The target is a carboxymuconolactone decarboxylase-like domain-containing protein, or possibly one domain of it: MSDIVKEFNDYRAKMNDKILADNNKIVKRIFNLDTNAFQAGALDKKTKELLGLVASTVLRCDDCVKYHLEASYNEGITKEEISEALGIATLVGGTIVIPHLRRAHEYWDAIEHHNSQG

The starting antibody Fv, with heavy and light chains each numbered sequentially: VH: EVQLVQSGAEVKEPGSSVKVSCKASGGSFSKYAFSWVRQAPGQGLEWMGVIIVTYGVTNYAQKFQGRVTITADESTTTVYMELSSLRSDDTALYYCARLYETDDDDDPGSKFFDPWGQGTLVTVSS VL: AIRMTQSPSSLSASVGDRVTITCRASQSILFFVNWYQQKPGKAPKVLIYGADNLHSGVPSRFSGSGSGTDFTLTISRLQPEDFATYYCQQTKDYPYSFGGGTKVEIK

Structure prediction before any mutation:
């Protein structure tokens, strides 16, 4: 049986290495800003990951949503908190968000399964 | 130019605590982050934790969680590291370092330690 | 925590030699790697940040390369003042772990 969380993480790591090997300075600077933006500051890391999740869901970026779901899980964010955040994103983005909402819930269940088995 | 000056060497008994100070001069202390890094005799560098002074946010390496406390005093521009329940393998040279973040003139957002303090030797007698 | 495996642990080389030191991360750290030089009795100082950026005032014989998990520090023409221990460090995630160090001895 496939582990879709492992598959996504392996793909993301491999392809990030490939795009960074191009030595494109614009791309490297975006990765620097991204890493720095999501470190705790005036807002804690939990809050920042939920902001990233909501923004990504409104933008309908499924890979971004997968990333922020797992980052949220690792920060101890609960299913109830995730559902509320996704609800806000669905309100803001309208019905076009619903297909992405279905995929987000599927991936959250996969994260919980992945971490219950190690 | 930022400079970091640490408190003097200490000899401690097992089970006691030590508090090392790191006085920063120059720059905008409240906008910086500081880390503590130790080096046991003949050994490599070991990251202990960080404080982000602006927000008072800390993060500690798991090995030291529950024994280490890093604080900052903005009025004296001093960072402190307190390590409790000392044992002989805590004998080390303890460094403070500013976690520098590059600005727009360089590759913005890169982070590294610059400058470092001179180090404080803490000896825990066996 | 991300583990940084550095090799070799020590090496001997002659003045003028090309020296290569490697560092491997236990997971991808993109390009978030720094290299430090430490001379006996002194605090470390940064040479390279972000895998390949030369810090101000560092001689151009030092260079860094790599991405993902495998990183290299190169000294193209070893000088007597380069006798030191070198450390890699990742800054992708806390704890900002260091490699075990490489002691460079000049024959």
């Amino acid at each position: 049986m496939s582990d879709i969380v492992k598959e996504f993480n392996d793909y993301r790591a491999k392809m990030n290495d490939k795009i960074l090997a191009d030595n494109n300075k614009i791309v490297k600077r975006i990765f620097n800003l991204d890493t720095n933006a999501f470190q705790a500051g005036a807002l804690d890391k939990k809050t920042k990951e939920l902001l990233g999740l909501v923004a990504s869901t409104v933008l309908r970026c499924d890979d971004c949503v997968k990333y922020h779901l797992e980052a949220s899980y690792n920060e101890g964010i609960t299913k109830e908190e995730i559902s509320e955040a996704l609800g806000i994103a669905t309100l803001v983005g309208g019905t076009i968000v619903i297909p992405h909402l279905r995929r987000a819930h599927e991936y959250w269940d996969a994260i919980e399964h992945h971490n219950s088995q190690g | 130019e930022v400079q970091l000056v640490q408190s003097g060497a200490e000899v401690k008994e097992p089970g006691s605590s030590v508090k090392v100070s790191c006085k920063a001069s120059g720059g905008s202390f409240s906008k910086y982050a500081f880390s503590w890094v130790r080096q046991a005799p003949g050994q490599g560098l070991e990251w202990m934790g960080v404080i982000i002074v602006t927000y008072g946010v800390t993060n500690y390496a798991q090995k030291f969680q529950g024994r280490v406390t890093i604080t900052a005093d903005e009025s004296t521009t001093t960072v402190y590291m307190e390590l409790s329940s000392l044992r002989s393998d805590d004998t080390a040279l303890y460094y403070c370092a500013r976690l520098y973040e590059t600005d727009d003139d360089d590759d913005p957002g890169s982070k590294f330690f610059d400058p470092w303090g001179q180090g404080t030797l803490v000896t825990v007698s066996s | 925590a991300i583990r940084m495996t550095q090799s070799p642990s020590s090496l001997s080389a002659s003045v003028g030699d090309r020296v290569t030191i490697t560092c491997r991360a236990s997971q991808s750290i993109l390009f978030f790697v720094n290299w430090y030089q430490q001379k006996p009795g002194k605090a470390p100082k940064v040479l390279i940040y972000g895998a390949d950026n030369l810090h101000s005032g560092v001689p151009s014989r030092f260079s860094g390369s790599g991405s993902g998990t495998d990183f290299t520090l190169t000294i193209s023409r070893l000088q007597p003042e380069d006798f030191a221990t070198y450390y890699c460090q990742q800054t992708k995630d806390y704890p900002y772990s260091f490699g075990g160090g490489t002691k460079v001895e000049i024959k």

All structures and binding effects here are computed predictions, not measurements.

Q: Is the variant with light Leu30 to Phe expected to keep, gain or lose binding to the target?

A: It is likely to gain binding. In light CDR1, Leu30 rests against target Asn16, Leu20 and Phe31. Phe keeps the latter two, and its broad ring probably covers this hydrophobic patch better. Nearby contacts shift too: target Lys28 gains a salt bridge from heavy Asp107, while light Phe31 loses some packing. This variant becomes the template.

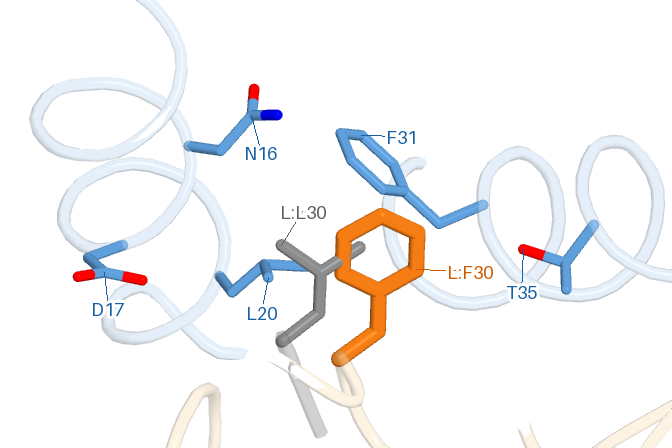
Light Leu30 to Phe near target Asn16, Leu20 and Phe31, with the old side chain gray, the new one orange and target residues blue. Throughout, dashed lines are the polar contacts of just the one model drawn; the description keeps to bonds found in a majority of the models.

Q: What do heavy Asp106 to Arg, Asp107 to Lys and Ser110 to Gly, with light Asp52 to Glu, do to binding?

A: They leave predicted binding about unchanged. In heavy CDR3, Lys107 gives up the salt bridge to target Lys28, Arg106 only grazes target Arg29, and Gly110 loses a faint touch on target Asn32. Light Glu52 still pairs with Lys28 as Asp did, which may cushion the loss. The template stays.

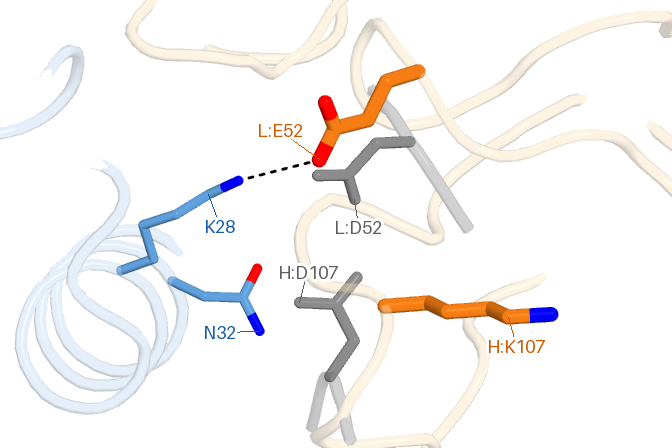
Light Asp52 to Glu and heavy Asp107 to Lys, with target Lys28 and Asn32.

Q: Are heavy Thr54 to Ile, Thr58 to Pro and Asp107 to Asn, with light Phe30 to Leu, likely to strengthen binding?

A: No, they probably weaken it. Light Leu30 holds target Leu20 but lets go of target Phe31, and the uncharged heavy Asn107 cannot keep the salt bridge to target Lys28. Heavy positions 54 and 58, in CDR2, make no lasting contact before or after. Undoing the earlier gain at light 30 is a plausible cause, though it is not isolated here. The template is kept.

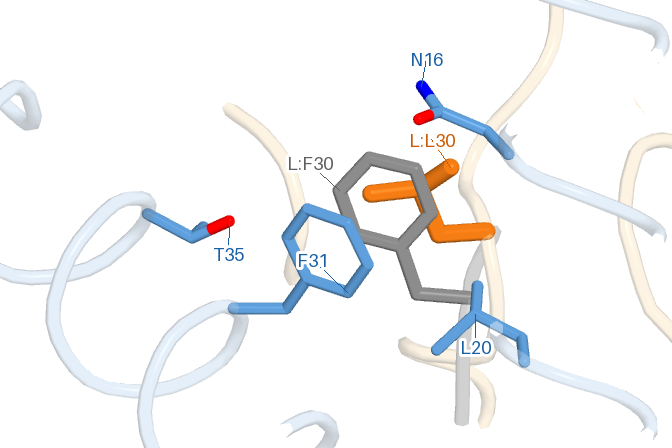
Light Phe30 to Leu, with target Asn16, Leu20, Phe31 and Thr35.

Q: Is the variant with heavy Val53 to Leu, heavy Pro108 to Phe and light Ser28 to Tyr a stronger predicted binder than the template?

A: Yes, much stronger. Light Ser28 only brushes the target, whereas Tyr lies along the helix at target Ala13, Asn16 and Asp17, hydrogen bonding to Asp17 and its backbone. Heavy Phe108 keeps proline's packing on target Arg29 and backbone hydrogen bond to Asn32, and also reaches target Leu33. Heavy 53 stays out of contact. Both rings plausibly help by covering more surface, and all three changes enter the template.

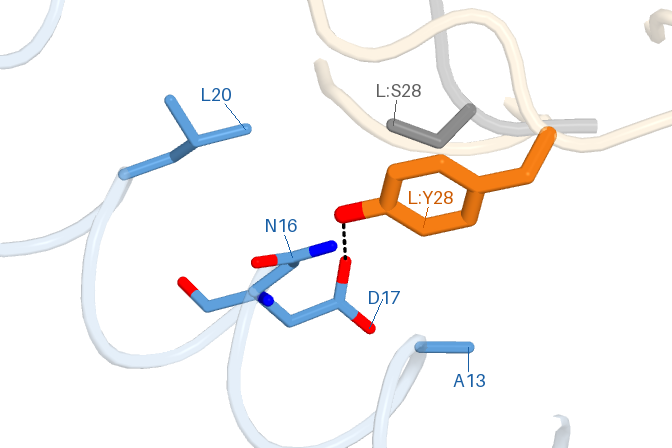
Light Ser28 to Tyr, with target Ala13, Asn16, Asp17 and Leu20.

Q: Is binding impaired by heavy Tyr55 to Gly, heavy Ser110 to Asp and light Phe31 to Asn?

A: Yes, it is predicted to be severely impaired. Light Phe31 lies against target Leu20, Lys28, Phe31 and Asn32, while the small, polar Asn merely skims Lys28 and Asn32. Heavy Gly55 loses tyrosine's packing on target Ala42. Heavy Asp110 preserves serine's hydrogen bond to target Asn32, so the missing rings are the likelier cause. The changes are dropped.

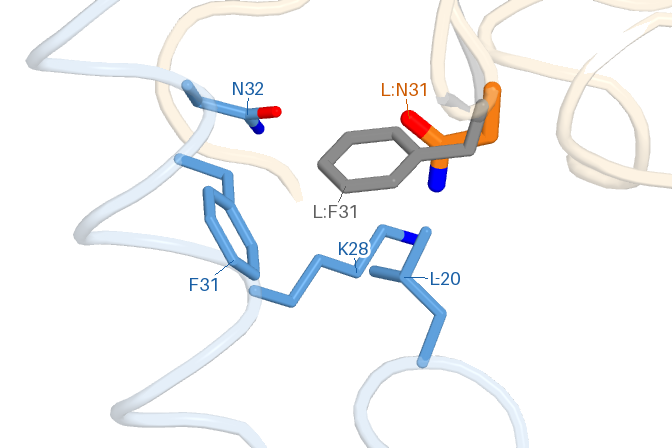
Light Phe31 to Asn, with target Leu20, Lys28, Phe31 and Asn32.

Q: Would you classify light Phe32 to Tyr as affinity-enhancing, affinity-reducing or neutral?

A: Affinity-reducing, by prediction. Light Phe32 packs against target Phe31, Asn32 and Thr35. Tyr hydrogen bonds to Asn32 and Thr35 but leaves Phe31. Meanwhile, heavy Phe108 comes off target Arg29 and Leu33, and heavy Gly109 loses its backbone hydrogen bond to target Asn36. The added hydroxyl may unsettle heavy CDR3, costing more than it earns. The template stands.

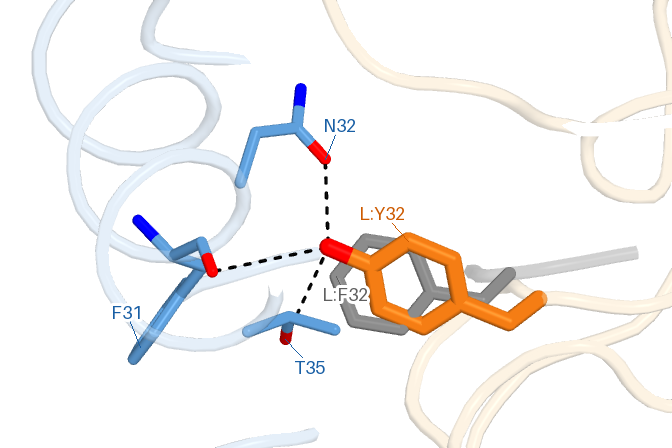
Light Phe32 to Tyr, with target Phe31, Asn32 and Thr35.

Q: Should heavy Phe108 to Ser with light Phe32 to Tyr keep, gain or lose binding?

A: It is likely to lose a great deal. Heavy Ser108 gives up the packing on target Arg29 and Leu33 and hardly reaches Asn32. Light Tyr32 retains only packing on target Thr35, and heavy Gly109 again loses its bond to target Asn36. The drop exceeds that for Tyr32 alone, suggesting that serine is a poor substitute at heavy 108. Neither change is kept.

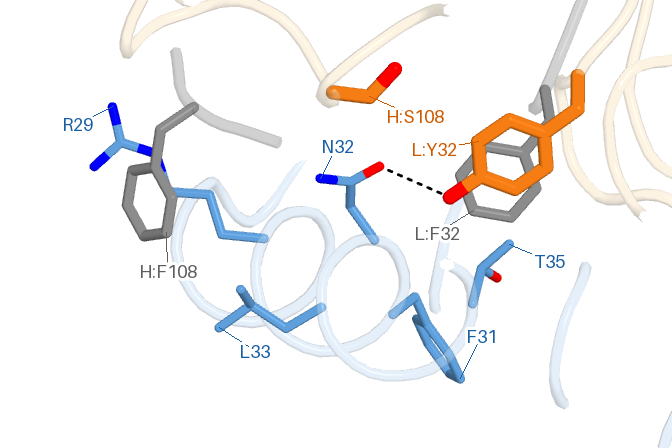
Light Phe32 to Tyr and heavy Phe108 to Ser, with target Arg29, Phe31, Asn32, Leu33 and Thr35.

Q: What happens to binding with heavy Asn59 to Leu plus light Phe30 to Tyr, Phe31 to Tyr and Phe32 to Thr?

A: It is predicted to stay about level. Heavy Leu59 settles on target Ala40, which Asn only grazed. Light Tyr30 keeps target Leu20 and Phe31 and trades packing on Asn16 for a hydrogen bond to Arg12. Light Tyr31 holds only target Leu20 and Lys28, and light Thr32 is left with a faint touch on target Thr35. Gains and losses may cancel, and the template is unchanged.

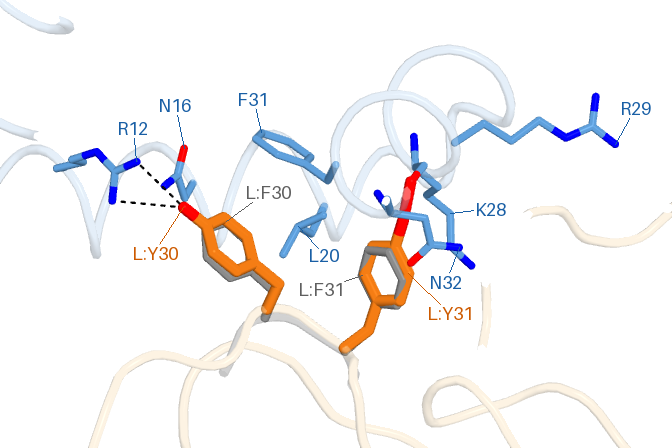
Light Phe31 to Tyr and Phe30 to Tyr, with target Arg12, Asn16, Leu20, Lys28, Phe31 and Asn32.

Q: Is heavy Ile52 to Leu with light Phe32 to Tyr likely to strengthen binding?

A: No, it probably weakens it greatly. Light Tyr32 hydrogen bonds to target Asn32 and Thr35 but leaves target Phe31, and the bond from heavy Gly109 to target Asn36 disappears once more. Heavy 52 only skims the target loop around Ala40 as either residue, so its contacts do not explain the larger drop. The template remains.

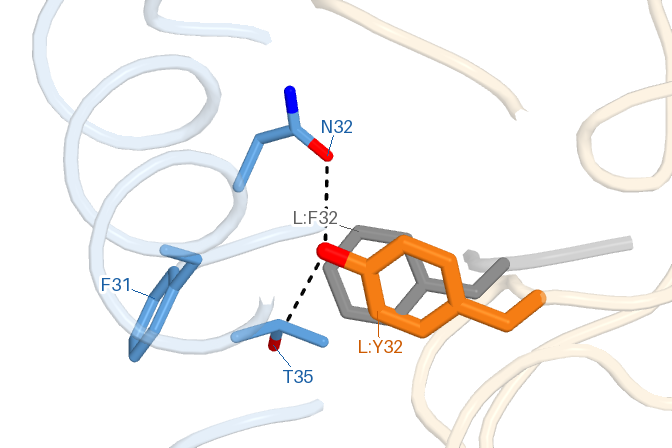
Light Phe32 to Tyr, with target Phe31, Asn32 and Thr35.

Q: Is the variant with heavy Ser110 to Tyr and light Phe32 to His expected to bind more strongly than the template?

A: Yes, more strongly. Heavy Tyr110 replaces a hydrogen bond to target Asn32 with packing against it. Light His32 leaves target Phe31 but keeps packing on Asn32 and Thr35, and hydrogen bonds to Thr35. Histidine may suit this polar spot by offering that bond without tyrosine's length, although the credit cannot be divided. Both changes join the template.

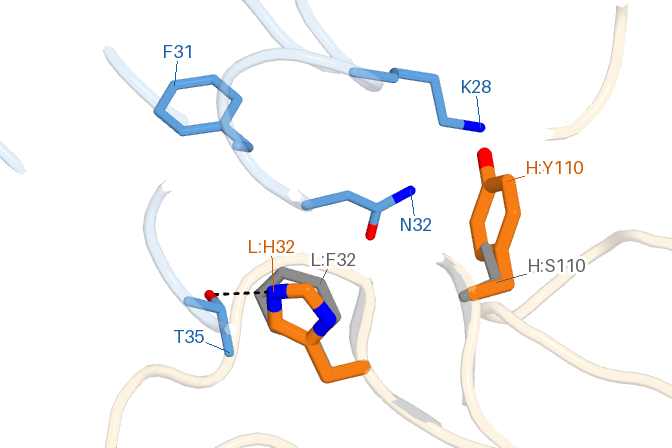
Light Phe32 to His and heavy Ser110 to Tyr, with target Lys28, Phe31, Asn32 and Thr35.

Q: Is binding impaired by light Tyr94 to Phe?

A: No, it is predicted to be preserved. Without its hydroxyl, this light CDR3 ring shifts from target Gln39 to Ala40. Gln39 loses a hydrogen bond from light Asp93 but finds other partners, so the hydroxyl seems dispensable. The template keeps Tyr.

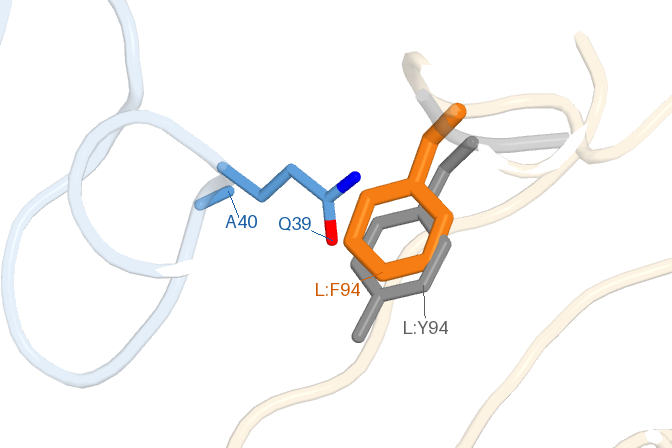
Light Tyr94 to Phe, with target Gln39 and Ala40.

Q: Is light Tyr28 to Phe affinity-enhancing, affinity-reducing or neutral?

A: It is predicted to reduce affinity. Phe still lies on target Ala13, Asn16 and Asp17, and even reaches Leu20, but the hydrogen bonding to Asp17 is gone. Here the hydroxyl appears to matter more than extra packing, so Tyr stays.

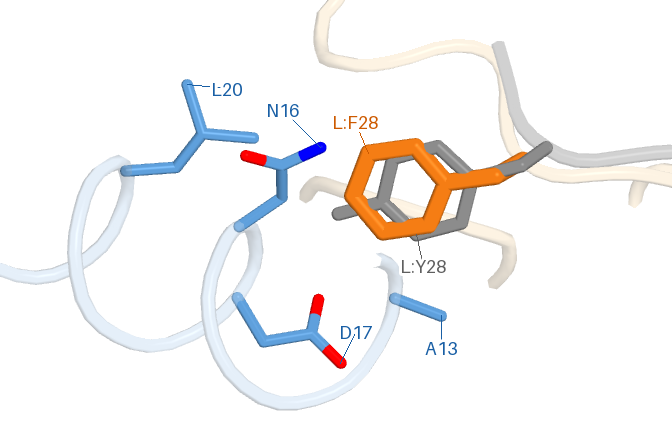
Light Tyr28 to Phe, with target Ala13, Asn16, Asp17 and Leu20.

Q: Is the variant with heavy Ile52 to Lys and Phe108 to Asp expected to keep, gain or lose binding?

A: It is likely to keep it. Heavy Asp108 loses the packing on target Leu33 but retains the backbone hydrogen bond to Asn32 and forms a salt bridge with Arg29. That pairing may compensate in a way serine cannot. Heavy Lys52 loses only a slight touch on target Ala40. The template is retained.

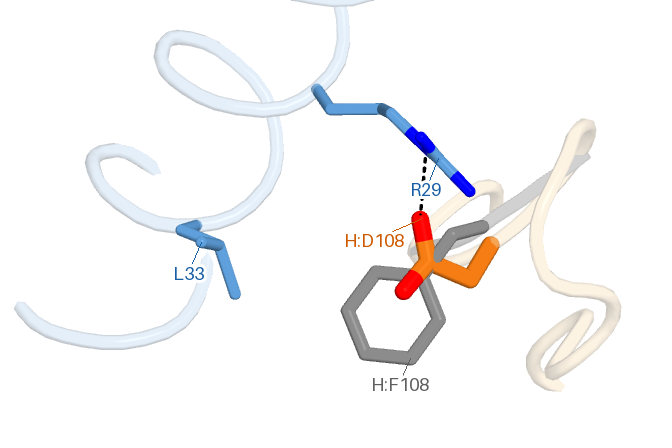
Heavy Phe108 to Asp, with target Arg29 and Leu33.

Q: What do heavy Thr54 to Ile, Thr58 to Ala and Lys111 to Leu, with light Tyr94 to Phe, do to binding?

A: They enhance predicted binding. Light Phe94 now covers target Ala40 as well as Gln39, and light Asp93 gains a salt bridge to target Lys45, though heavy Glu101 and light Tyr96 lose hydrogen bonds to the target. Heavy 54 and 58 remain out of contact, and heavy Leu111 only grazes target Asn36, as Lys did. Since Phe94 alone is neutral, the heavy changes probably contribute, but the contacts do not show how. All four are carried forward.

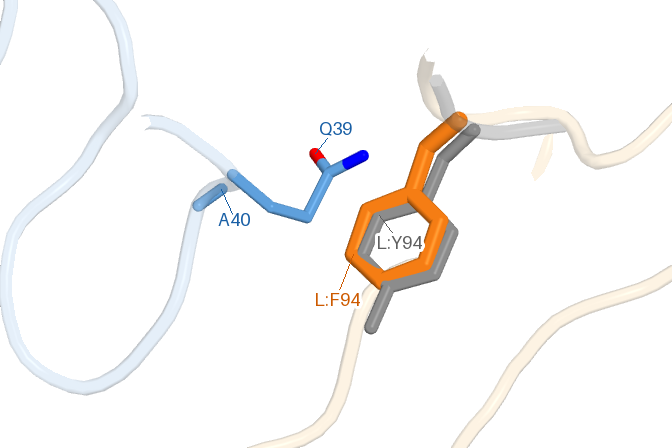
Light Tyr94 to Phe, with target Gln39 and Ala40.

This variant is the best overall, with a confidently modelled interface and far better predicted binding than the start: VH: EVQLVQSGAEVKEPGSSVKVSCKASGGSFSKYAFSWVRQAPGQGLEWMGVIILIYGVANYAQKFQGRVTITADESTTTVYMELSSLRSDDTALYYCARLYETDDDDDFGYLFFDPWGQGTLVTVSS VL: AIRMTQSPSSLSASVGDRVTITCRASQYIFFHVNWYQQKPGKAPKVLIYGADNLHSGVPSRFSGSGSGTDFTLTISRLQPEDFATYYCQQTKDFPYSFGGGTKVEIK

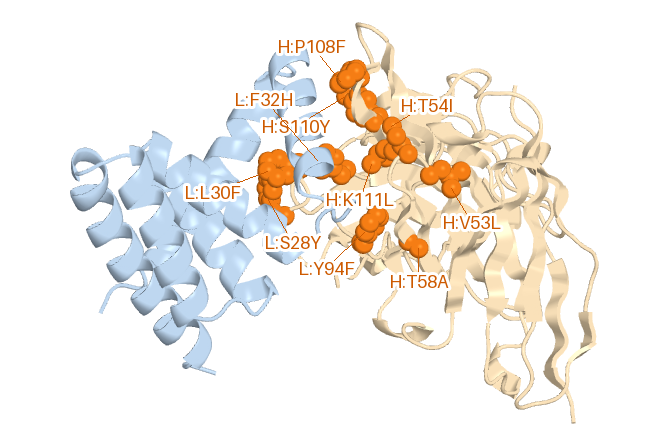
The final complex, with the target pale blue, the binder pale orange and side chains that differ from the start as orange spheres.

The predictions favor an aromatic light CDR1 laid along the target's helices. Light 28 wants Tyr, whose hydroxyl reaches target Asp17, and light 30 and 31 want rings against target Leu20 and Phe31. His at light 32 and Tyr at heavy 110 do well together around target Asn32 and Thr35. Heavy 108 seems to accept either Phe against target Leu33 or Asp paired with Arg29. Acidic side chains at light 52 and 93 meet target Lys28 and Lys45, while rings at heavy 55 and light 94 cover the target loop from Gln39 to Ala42.

The predictions argue most clearly against Tyr at light 32, Phe at light 28 and Leu at light 30. Ser at heavy 108, and the joint loss of the rings at heavy 55 and light 31, also look costly, though these appear only alongside other changes.